Mutating a helical minibinder against a Paraclostridium PRD domain-containing protein

The surface covered by this 94-residue binder was a mostly helical face of a PRD domain-containing protein from Paraclostridium, where nonpolar side chains lay among histidines and charged groups. The binder's third helix made most of the contacts, with a few from its first helix. All structures and binding effects described here came from computation, not experiment.

Target sequence: MDIRLATLHQAGIIDKQTLLYLRNIVIKLKGIGIEENSDDMQRMITHFAMAISRQQKCEVAYEMEDFLYEEVKKDKYYKESLRLWEDIQIDIPIEFSENEKKFMILHLCTLINNK

Starting binder: MSAEEIEKEIERELKEIKKKLEELAEKLKEIRESGTRERLEEIAEKIEKIKERLEEIGERINFMSYIDRDVKLKFIEVEDRLFVVEKLLELVLQ

In silico complex, binder last:
């Protein structure tokens, strides 16, 4: 995981502040039992890096389909995913749009379901 | 093949894959609304083929000494779209 984040920084995809923040998020998620090297973690952390970059550049991601998010809200781990997002977003150096939050919740639900 | 030619080929493939993923997402929405299941195996096979193509593209990118940053970013965007389409399929299969 740390090699992946360093690679994104070296390629100029994320800045140093984002790299350090995401390293802390990986440690936090490992501390609650999520496998650091799983495919789901790699997808989530890469998506998170890109979402932060988009917010820094004032770019907009494509809109999540309403019916997909309605099903995410029915996931038995939805409330846990919301709490986890609230916990990790406290230290985000930028504000997240509602659309980007929805994608993050999908990723967090997937992580928790597959741990 | 030159690095520039490889980059243009990758960009063309990513654009095609992105369009196919958008079409599959729309088909999955229609199937969910209609309740029919007969096309789901066909869609699952297409999703698996796209996954294989993206893995091959990722390997080509990893072997390149230099690749344009925007091409790398588009590859990551398409991986994100594949993830969403996989989740849509899971929901419809329930």
């Amino acid at each position: 995981m740390d090699i992946r984040l360093a690679t994104l920084h070296q390629a100029g995809i994320i800045d140093k502040q984002t790299l350090l923040y995401l390293r802390n998020i990986v440690i936090k998620l490992k501390g609650i039992g999520i496998e650091e090297n799983s495919d789901d973690m790699q997808r989530m952390i890469t998506h998170f890096a890109m979402a932060i970059s988009r917010q820094q550049k004032c770019e907009v991601a494509y809109e999540m389909e309403d019916f997909l998010y309605e099903e995410v809200k029915k996931d038995k781990y939805y409330k846990e995913s919301l709490r986890l997002w609230e916990d990790i977003q406290i230290d985000i150096p930028i504000e997240f749009s509602e659309n980007e939050k929805k994608f993050m919740i999908l990723h967090l639900c997937t992580l928790i379901n597959n741990k | 093949m030159s690095a520039e030619e490889i980059e243009k080929e990758i960009e063309r493939e990513l654009k095609e894959i992105k369009k196919k993923l958008e079409e599959l997402a729309e088909k999955l929405k229609e199937i969910r609304e209609s309740g029919t299941r007969e096309r789901l195996e066909e869609i699952a096979e297409k999703i698996e083929k796209i996954k294989e193509r993206l893995e091959e593209i990722g390997e080509r990118i990893n072997f390149m000494s230099y690749i344009d940053r925007d091409v790398k970013l588009k590859f990551i965007e398409v991986e994100d779209r594949l993830f969403v389409v996989e989740k849509l399929l899971e929901l419809v299969l329930q």

Each mutant was made from the best design so far and compared with it. All mutations were in the binder.

1. Arginine 32 to leucine left predicted binding about unchanged. This first-helix position still touched target Phe67, but lost its salt bridge to target Glu71 and no longer put a positive charge near target Lys74. Those effects may have offset each other, and the starting design stayed.

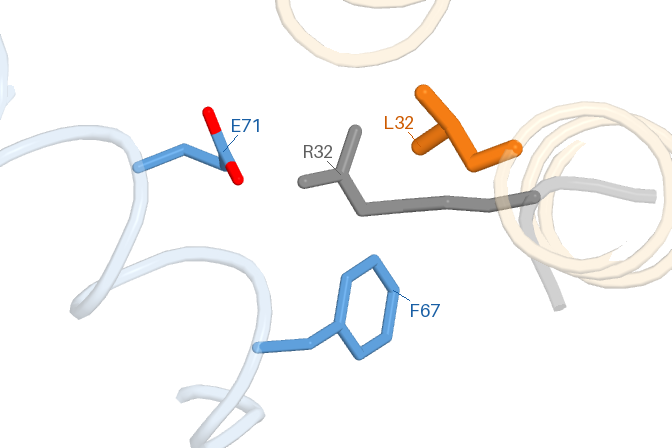
Arginine 32 to leucine, with the old side chain in gray, the new one in orange, and target Phe67 and Glu71 in blue. Here and below, any dashes link polar atoms that lie close in one sampled model; only those that persist from model to model count as bonds in the text.

2. Arginine 69 to leucine with isoleucine 76 to valine ranked worse. On the third helix, Leu69 traded a hydrogen bond to the backbone of target Gly12 for contact with target Ala11, while the smaller Val76 still reached target Thr46 and Met50. Either mutation could have been responsible.

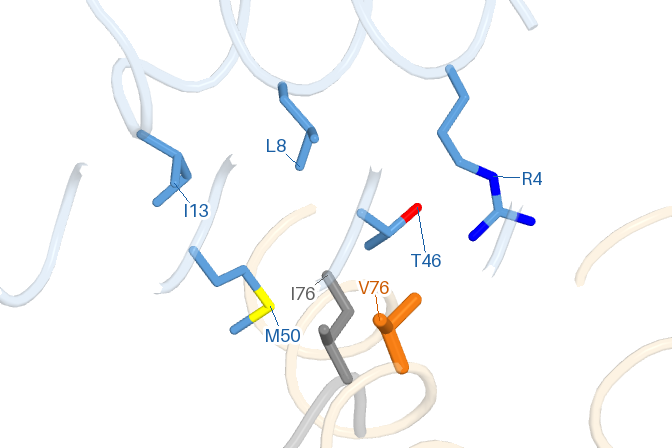
Isoleucine 76 to valine, near target Thr46 and Met50.

3. With lysine 29 to tryptophan and leucine 73 to asparagine, computed binding went down. Binder Lys29, on the first helix, had rested against target Phe67, and Leu73, on the third, against target Ile13 and Met50. The mutant could not be placed reliably, so its new contacts were unknown.

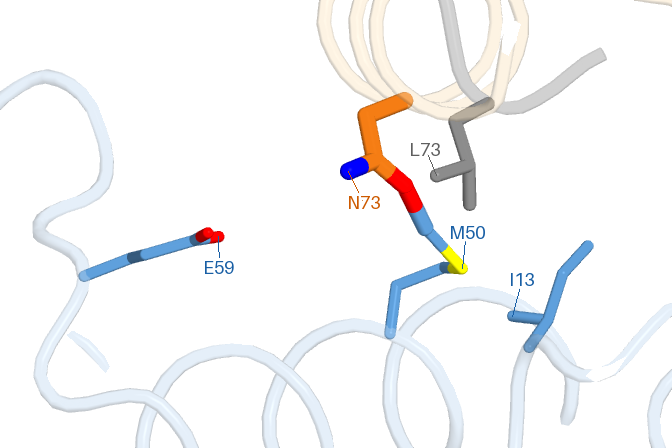
Leucine 73 to asparagine, near target Ile13 and Met50.

4. Leucine 73 to isoleucine improved predicted binding greatly and was carried forward. Both side chains touched target Ile13 and Met50, but isoleucine branches closer to the backbone and may have fitted this nonpolar patch better. Binder Arg81 also gained a salt bridge to target Glu65.

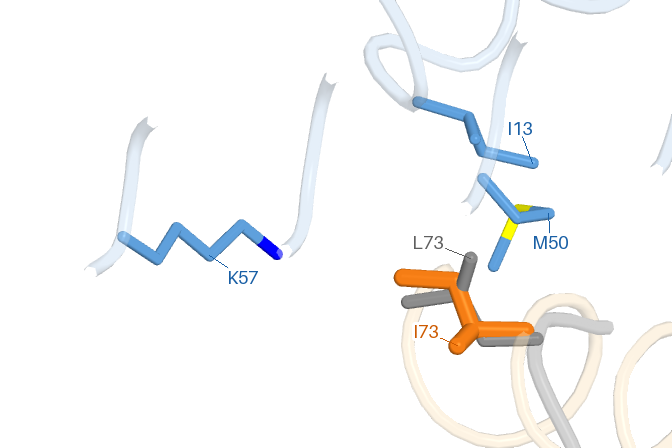
Leucine 73 to isoleucine, with target Ile13, Met50 and Lys57.

5. Glutamate 77 to glutamine plus arginine 81 to lysine, both on the third helix, reduced predicted binding. Position 77 lost a faint contact with target Met50. Lys81 only grazed target Tyr62 and missed the salt bridge to target Glu65, perhaps because lysine has less reach than arginine.

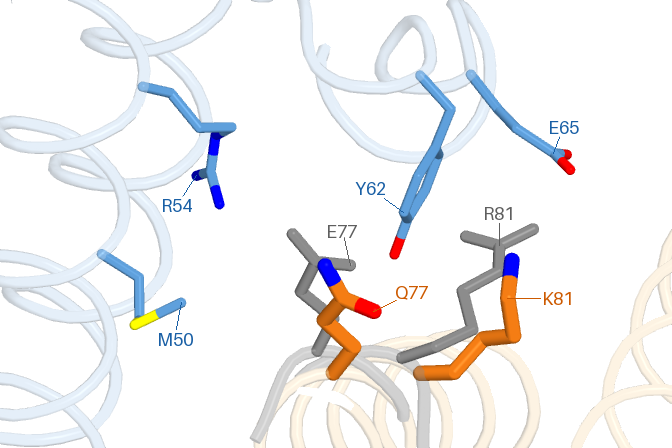
Glutamate 77 to glutamine and arginine 81 to lysine, with target Met50, Tyr62 and Glu65.

6. Aspartate 80 to glutamine, midway along the third helix, ranked worse. Both residues lay against target His47 and hydrogen-bonded to it, so the contacts did not explain the drop. Aspartate's negative charge or shorter length may have mattered.

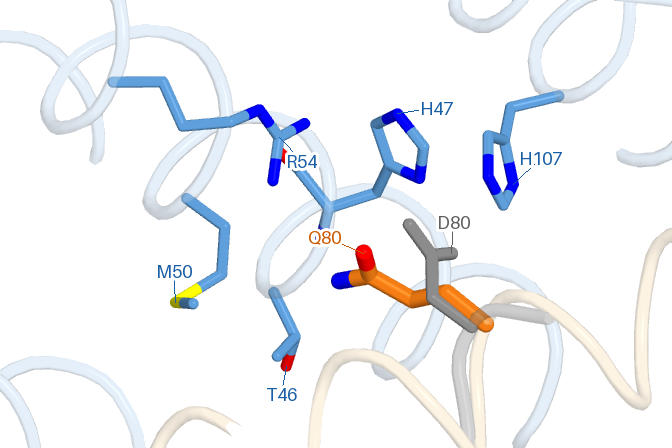
Aspartate 80 to glutamine, near target His47, Arg54 and His107.

7. Arginine 81 to lysine with phenylalanine 83 to tryptophan sent computed binding sharply down. The salt bridge to target Glu65 disappeared again. On the third helix, Trp83 kept target Arg43, Leu106 and His107 but lost Thr110, and the binder shifted. The larger ring may have fitted poorly, though it was not tested alone.

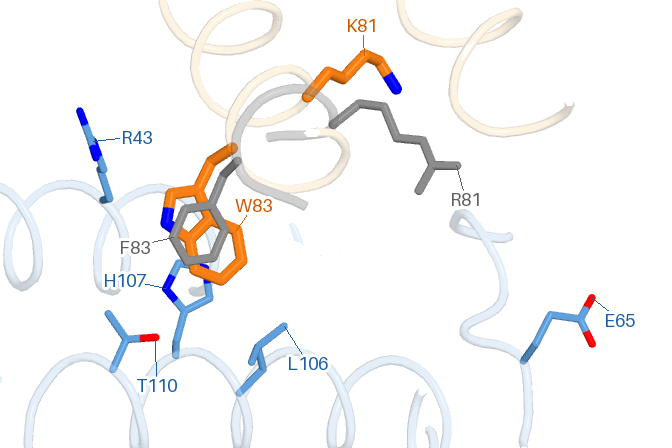
Arginine 81 to lysine and phenylalanine 83 to tryptophan, with target Arg43, Glu65, Leu106 and His107.

8. Glycine 58 to glutamate, on the second helix, lowered predicted binding. Glycine had made no lasting contact, and glutamate merely brushed target Arg4. Elsewhere, binder Arg81 lost its salt bridge, suggesting an indirect cost.

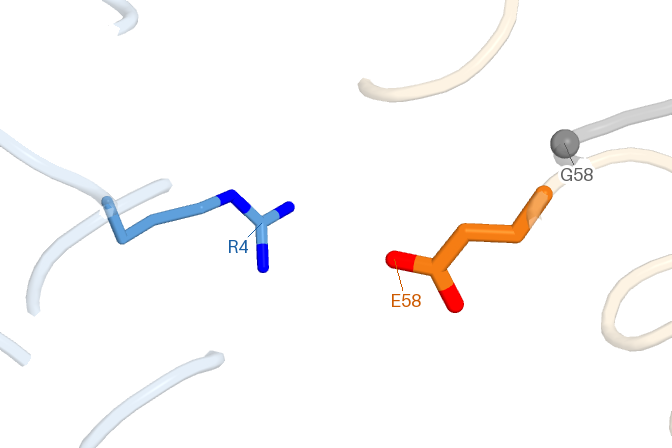
Glycine 58 to glutamate, with target Arg4.

9. Leucine 88 to glutamate ranked worse. This third-helix leucine had nestled against target Phe67 and Leu68, whereas glutamate kept only Phe67. Binder Arg32 and Arg81 lost their salt bridges, although Lys29 gained one. A charge probably suited this greasy patch poorly.

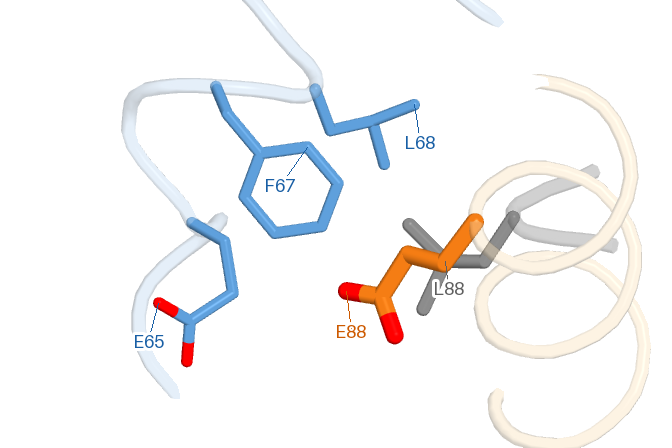
Leucine 88 to glutamate, beside target Glu65, Phe67 and Leu68.

10. Leucine 24 to histidine together with arginine 32 to leucine reduced predicted binding. Position 24, on the first helix, made no stable target contact either way, while Leu32 kept target Phe67 but gave up the bridge to Glu71. Leu32 had been neutral in the starting design, so His24 may have disturbed the binder itself, but the backgrounds differed.

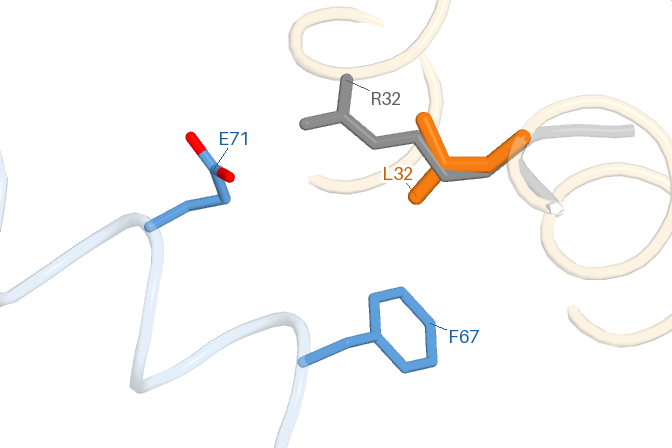
Arginine 32 to leucine, beside target Phe67 and Glu71.

11. For aspartate 80 to phenylalanine, computed binding went down. The ring touched target His47 and also reached Tyr62 and Phe103, but the hydrogen bond to His47 was gone, as was binder Arg81's salt bridge. Extra packing apparently could not replace those polar interactions.

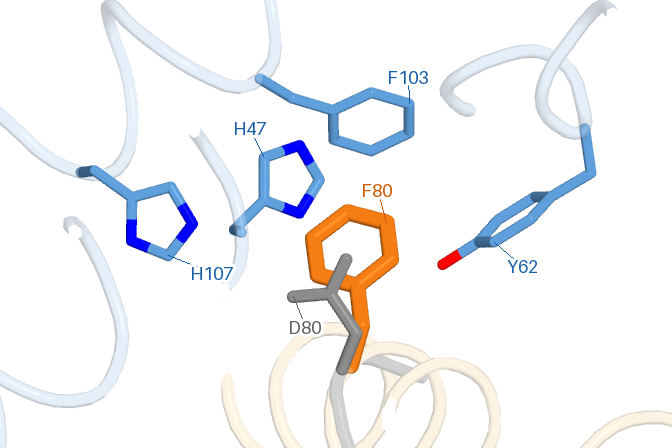
Aspartate 80 to phenylalanine, among target His47, Tyr62 and Phe103.

12. Arginine 69 to lysine with lysine 72 to isoleucine ranked better, and both were kept. Lys69 lost the backbone hydrogen bond to target Gly12, but both third-helix positions still touched target Ile13, a plausible partner for the nonpolar Ile72. Binder Glu79 and Glu86 gained salt bridges to target Arg4 and Arg43, respectively. Neither mutation could be credited separately.

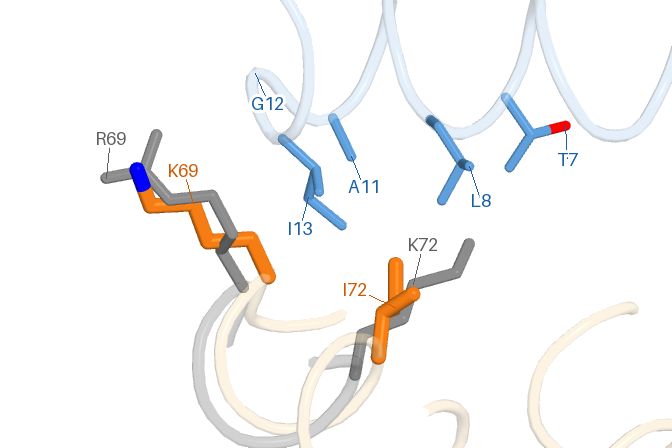
Arginine 69 to lysine and lysine 72 to isoleucine, near target Ala11, Gly12 and Ile13.

13. Alanine 3 to glutamate and arginine 39 to glutamine made little difference to predicted binding and were not kept. Neither position, one on the first helix and one in a loop, held a target contact before or after.

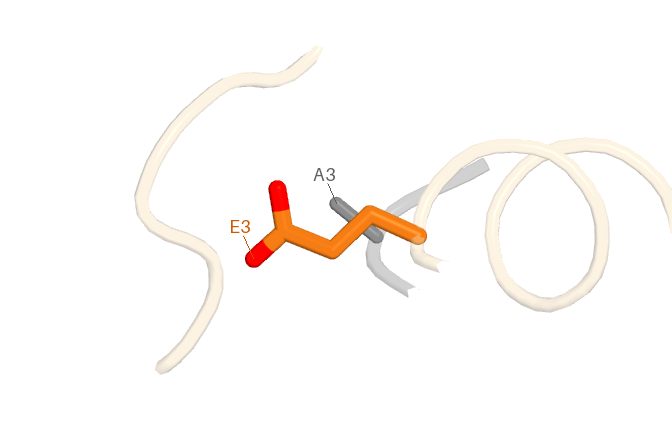
Alanine 3 to glutamate, with no target residue near enough to show.

14. Phenylalanine 83 to glutamate ranked far worse. Glutamate formed a salt bridge with target Arg43 but abandoned target Leu106, His107 and Thr110. The binder shifted, and its first helix lost contacts. This single mutation suggested that the ring anchored the interface in a way a charge pair could not.

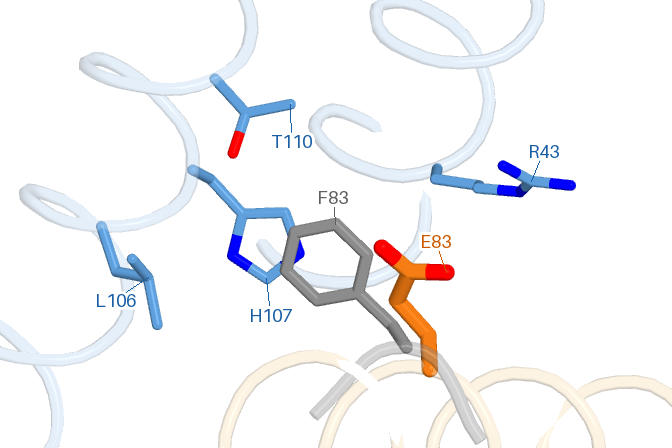
Phenylalanine 83 to glutamate, among target Arg43, Leu106, His107 and Thr110.

15. Combining aspartate 80 to glutamine with leucine 88 to glutamate reduced predicted binding, as each had separately. Gln80 added a hydrogen bond to target His107, and Glu88 retained target Phe67 and Leu68, but binder Arg32 and Arg81 again lost their salt bridges.

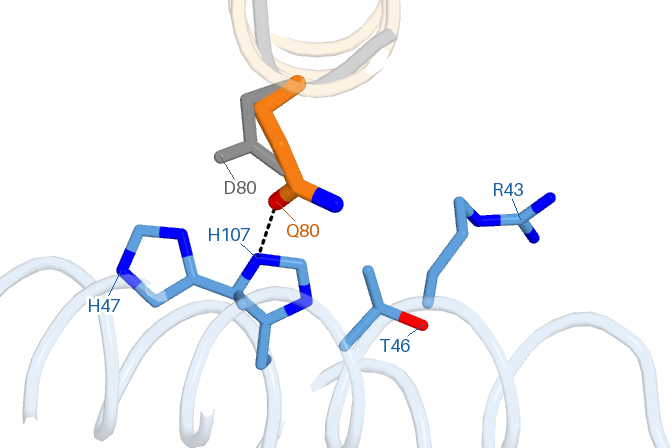
Aspartate 80 to glutamine, with target His47 and His107.

16. After arginine 81 to leucine and phenylalanine 83 to histidine, computed binding fell steeply. Leu81 lost arginine's hydrogen bond to target Tyr62 and its salt bridge to Glu65. The smaller, more polar His83 kept target Leu106, His107 and Thr110 but not Arg43. Both mutations may have contributed.

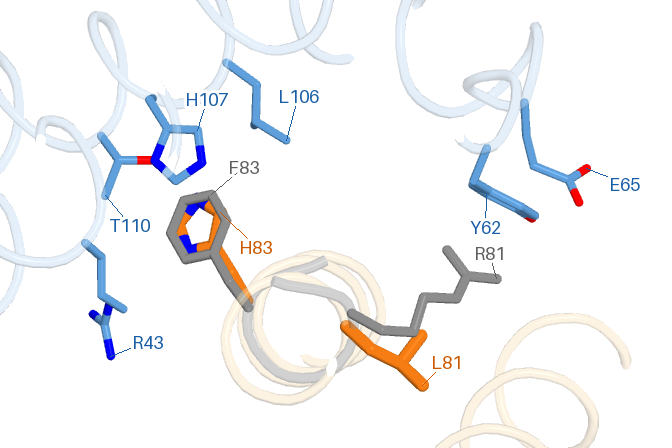
Arginine 81 to leucine and phenylalanine 83 to histidine, with target Arg43, Tyr62, Glu65 and His107.

17. Isoleucine 17 to leucine with leucine 91 to valine improved predicted binding, and both were carried forward. Position 17, on the first helix, had no lasting target contact in either form. Near the third helix's end, Val91 kept target Phe67 and Glu71 but released Leu68, which binder Lys87 now touched. Binder Gln94 gained a hydrogen bond to target Glu71. The smaller valine may have let its neighbors settle closer, though Leu17 could also have helped.

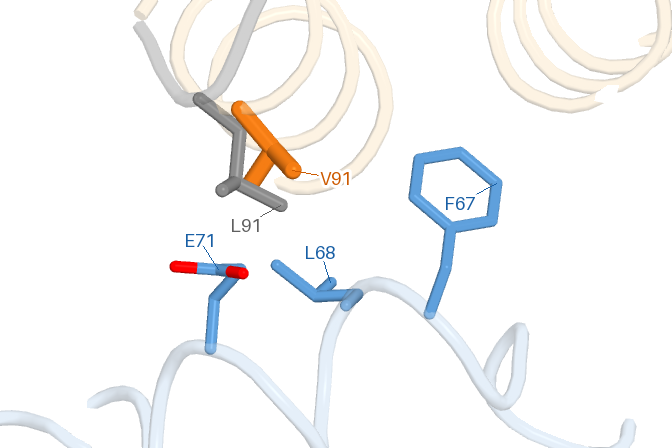
Leucine 91 to valine, beside target Phe67, Leu68 and Glu71.

18. Isoleucine 76 to methionine plus leucine 88 to histidine ranked far worse. Met76 added target Arg4 and Leu8 to its contacts, but binder Lys69 and Ile72 lost target Ile13, and binder Ile73 lost target Met50. His88 kept only target Phe67. Crowding by the longer methionine and poorer packing by histidine were both possible causes.

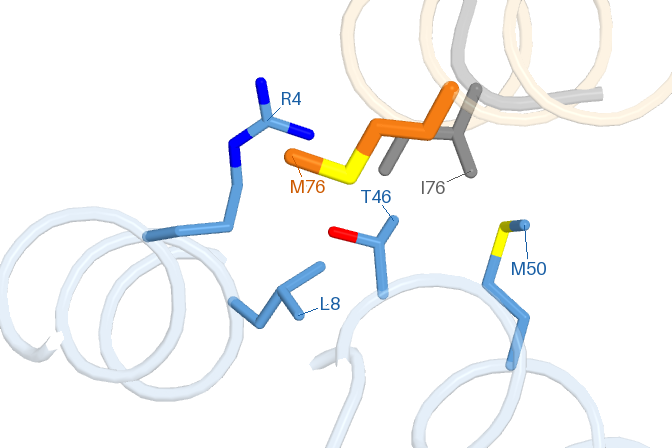
Isoleucine 76 to methionine, among target Arg4, Leu8, Thr46 and Met50.

19. Aspartate 80 to phenylalanine, in this newer background, again reduced predicted binding. The ring touched target His47, Tyr62, Phe103 and His107, but the hydrogen bond to His47 was lost. Binder Arg81 also lost its hydrogen bond and salt bridge, and binder Phe83 left target Thr110.

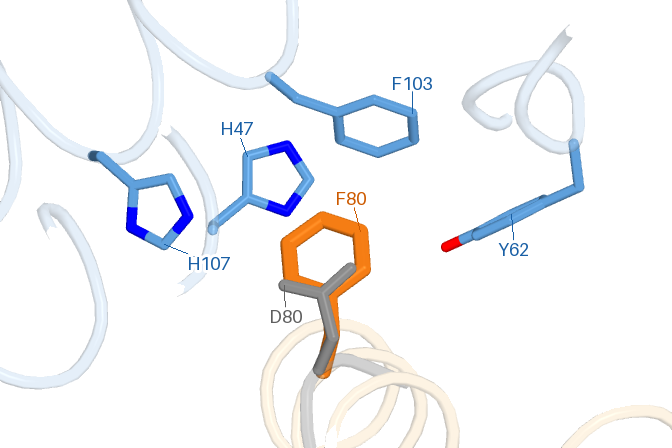
Aspartate 80 to phenylalanine, with target His47, Tyr62, Phe103 and His107.

The best design overall was mutant 17, which ranked far better than the start and had a confidently predicted interface. It carried isoleucine 17 to leucine, arginine 69 to lysine, lysine 72 to isoleucine, leucine 73 to isoleucine and leucine 91 to valine.

Final binder: MSAEEIEKEIERELKELKKKLEELAEKLKEIRESGTRERLEEIAEKIEKIKERLEEIGERINFMSYIDKDVIIKFIEVEDRLFVVEKLLEVVLQ

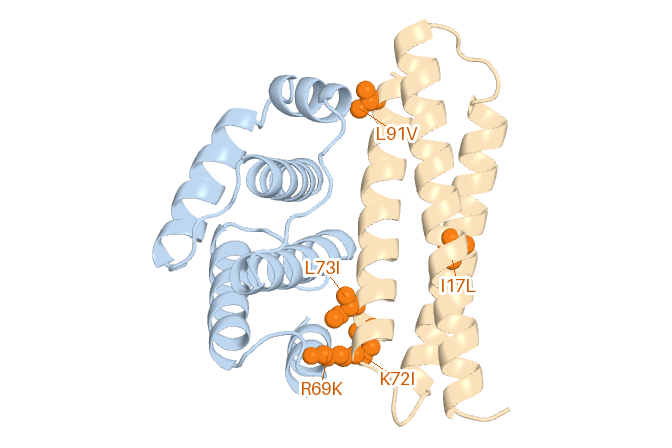
The final complex, with the target in pale blue, the binder in pale orange and the mutated side chains as orange spheres.

For this target, the predictions favored a helix with well-fitted nonpolar side chains. Binder Ile72 and Ile73 covered target Ile13, binder Ile73 and Ile76 covered target Met50, and binder Leu88 and Val91 met the patch around target Phe67. Between them, binder Phe83 sat against target Arg43, Leu106, His107 and Thr110, and every mutant that replaced it ranked far worse. Among polar residues, the predictions favored a short acid at binder position 80 for target His47, and arginine at 81 for target Tyr62 and Glu65. They disfavored a negative charge at 83 or 88 and larger, uncharged replacements at 80, even when those made additional contacts.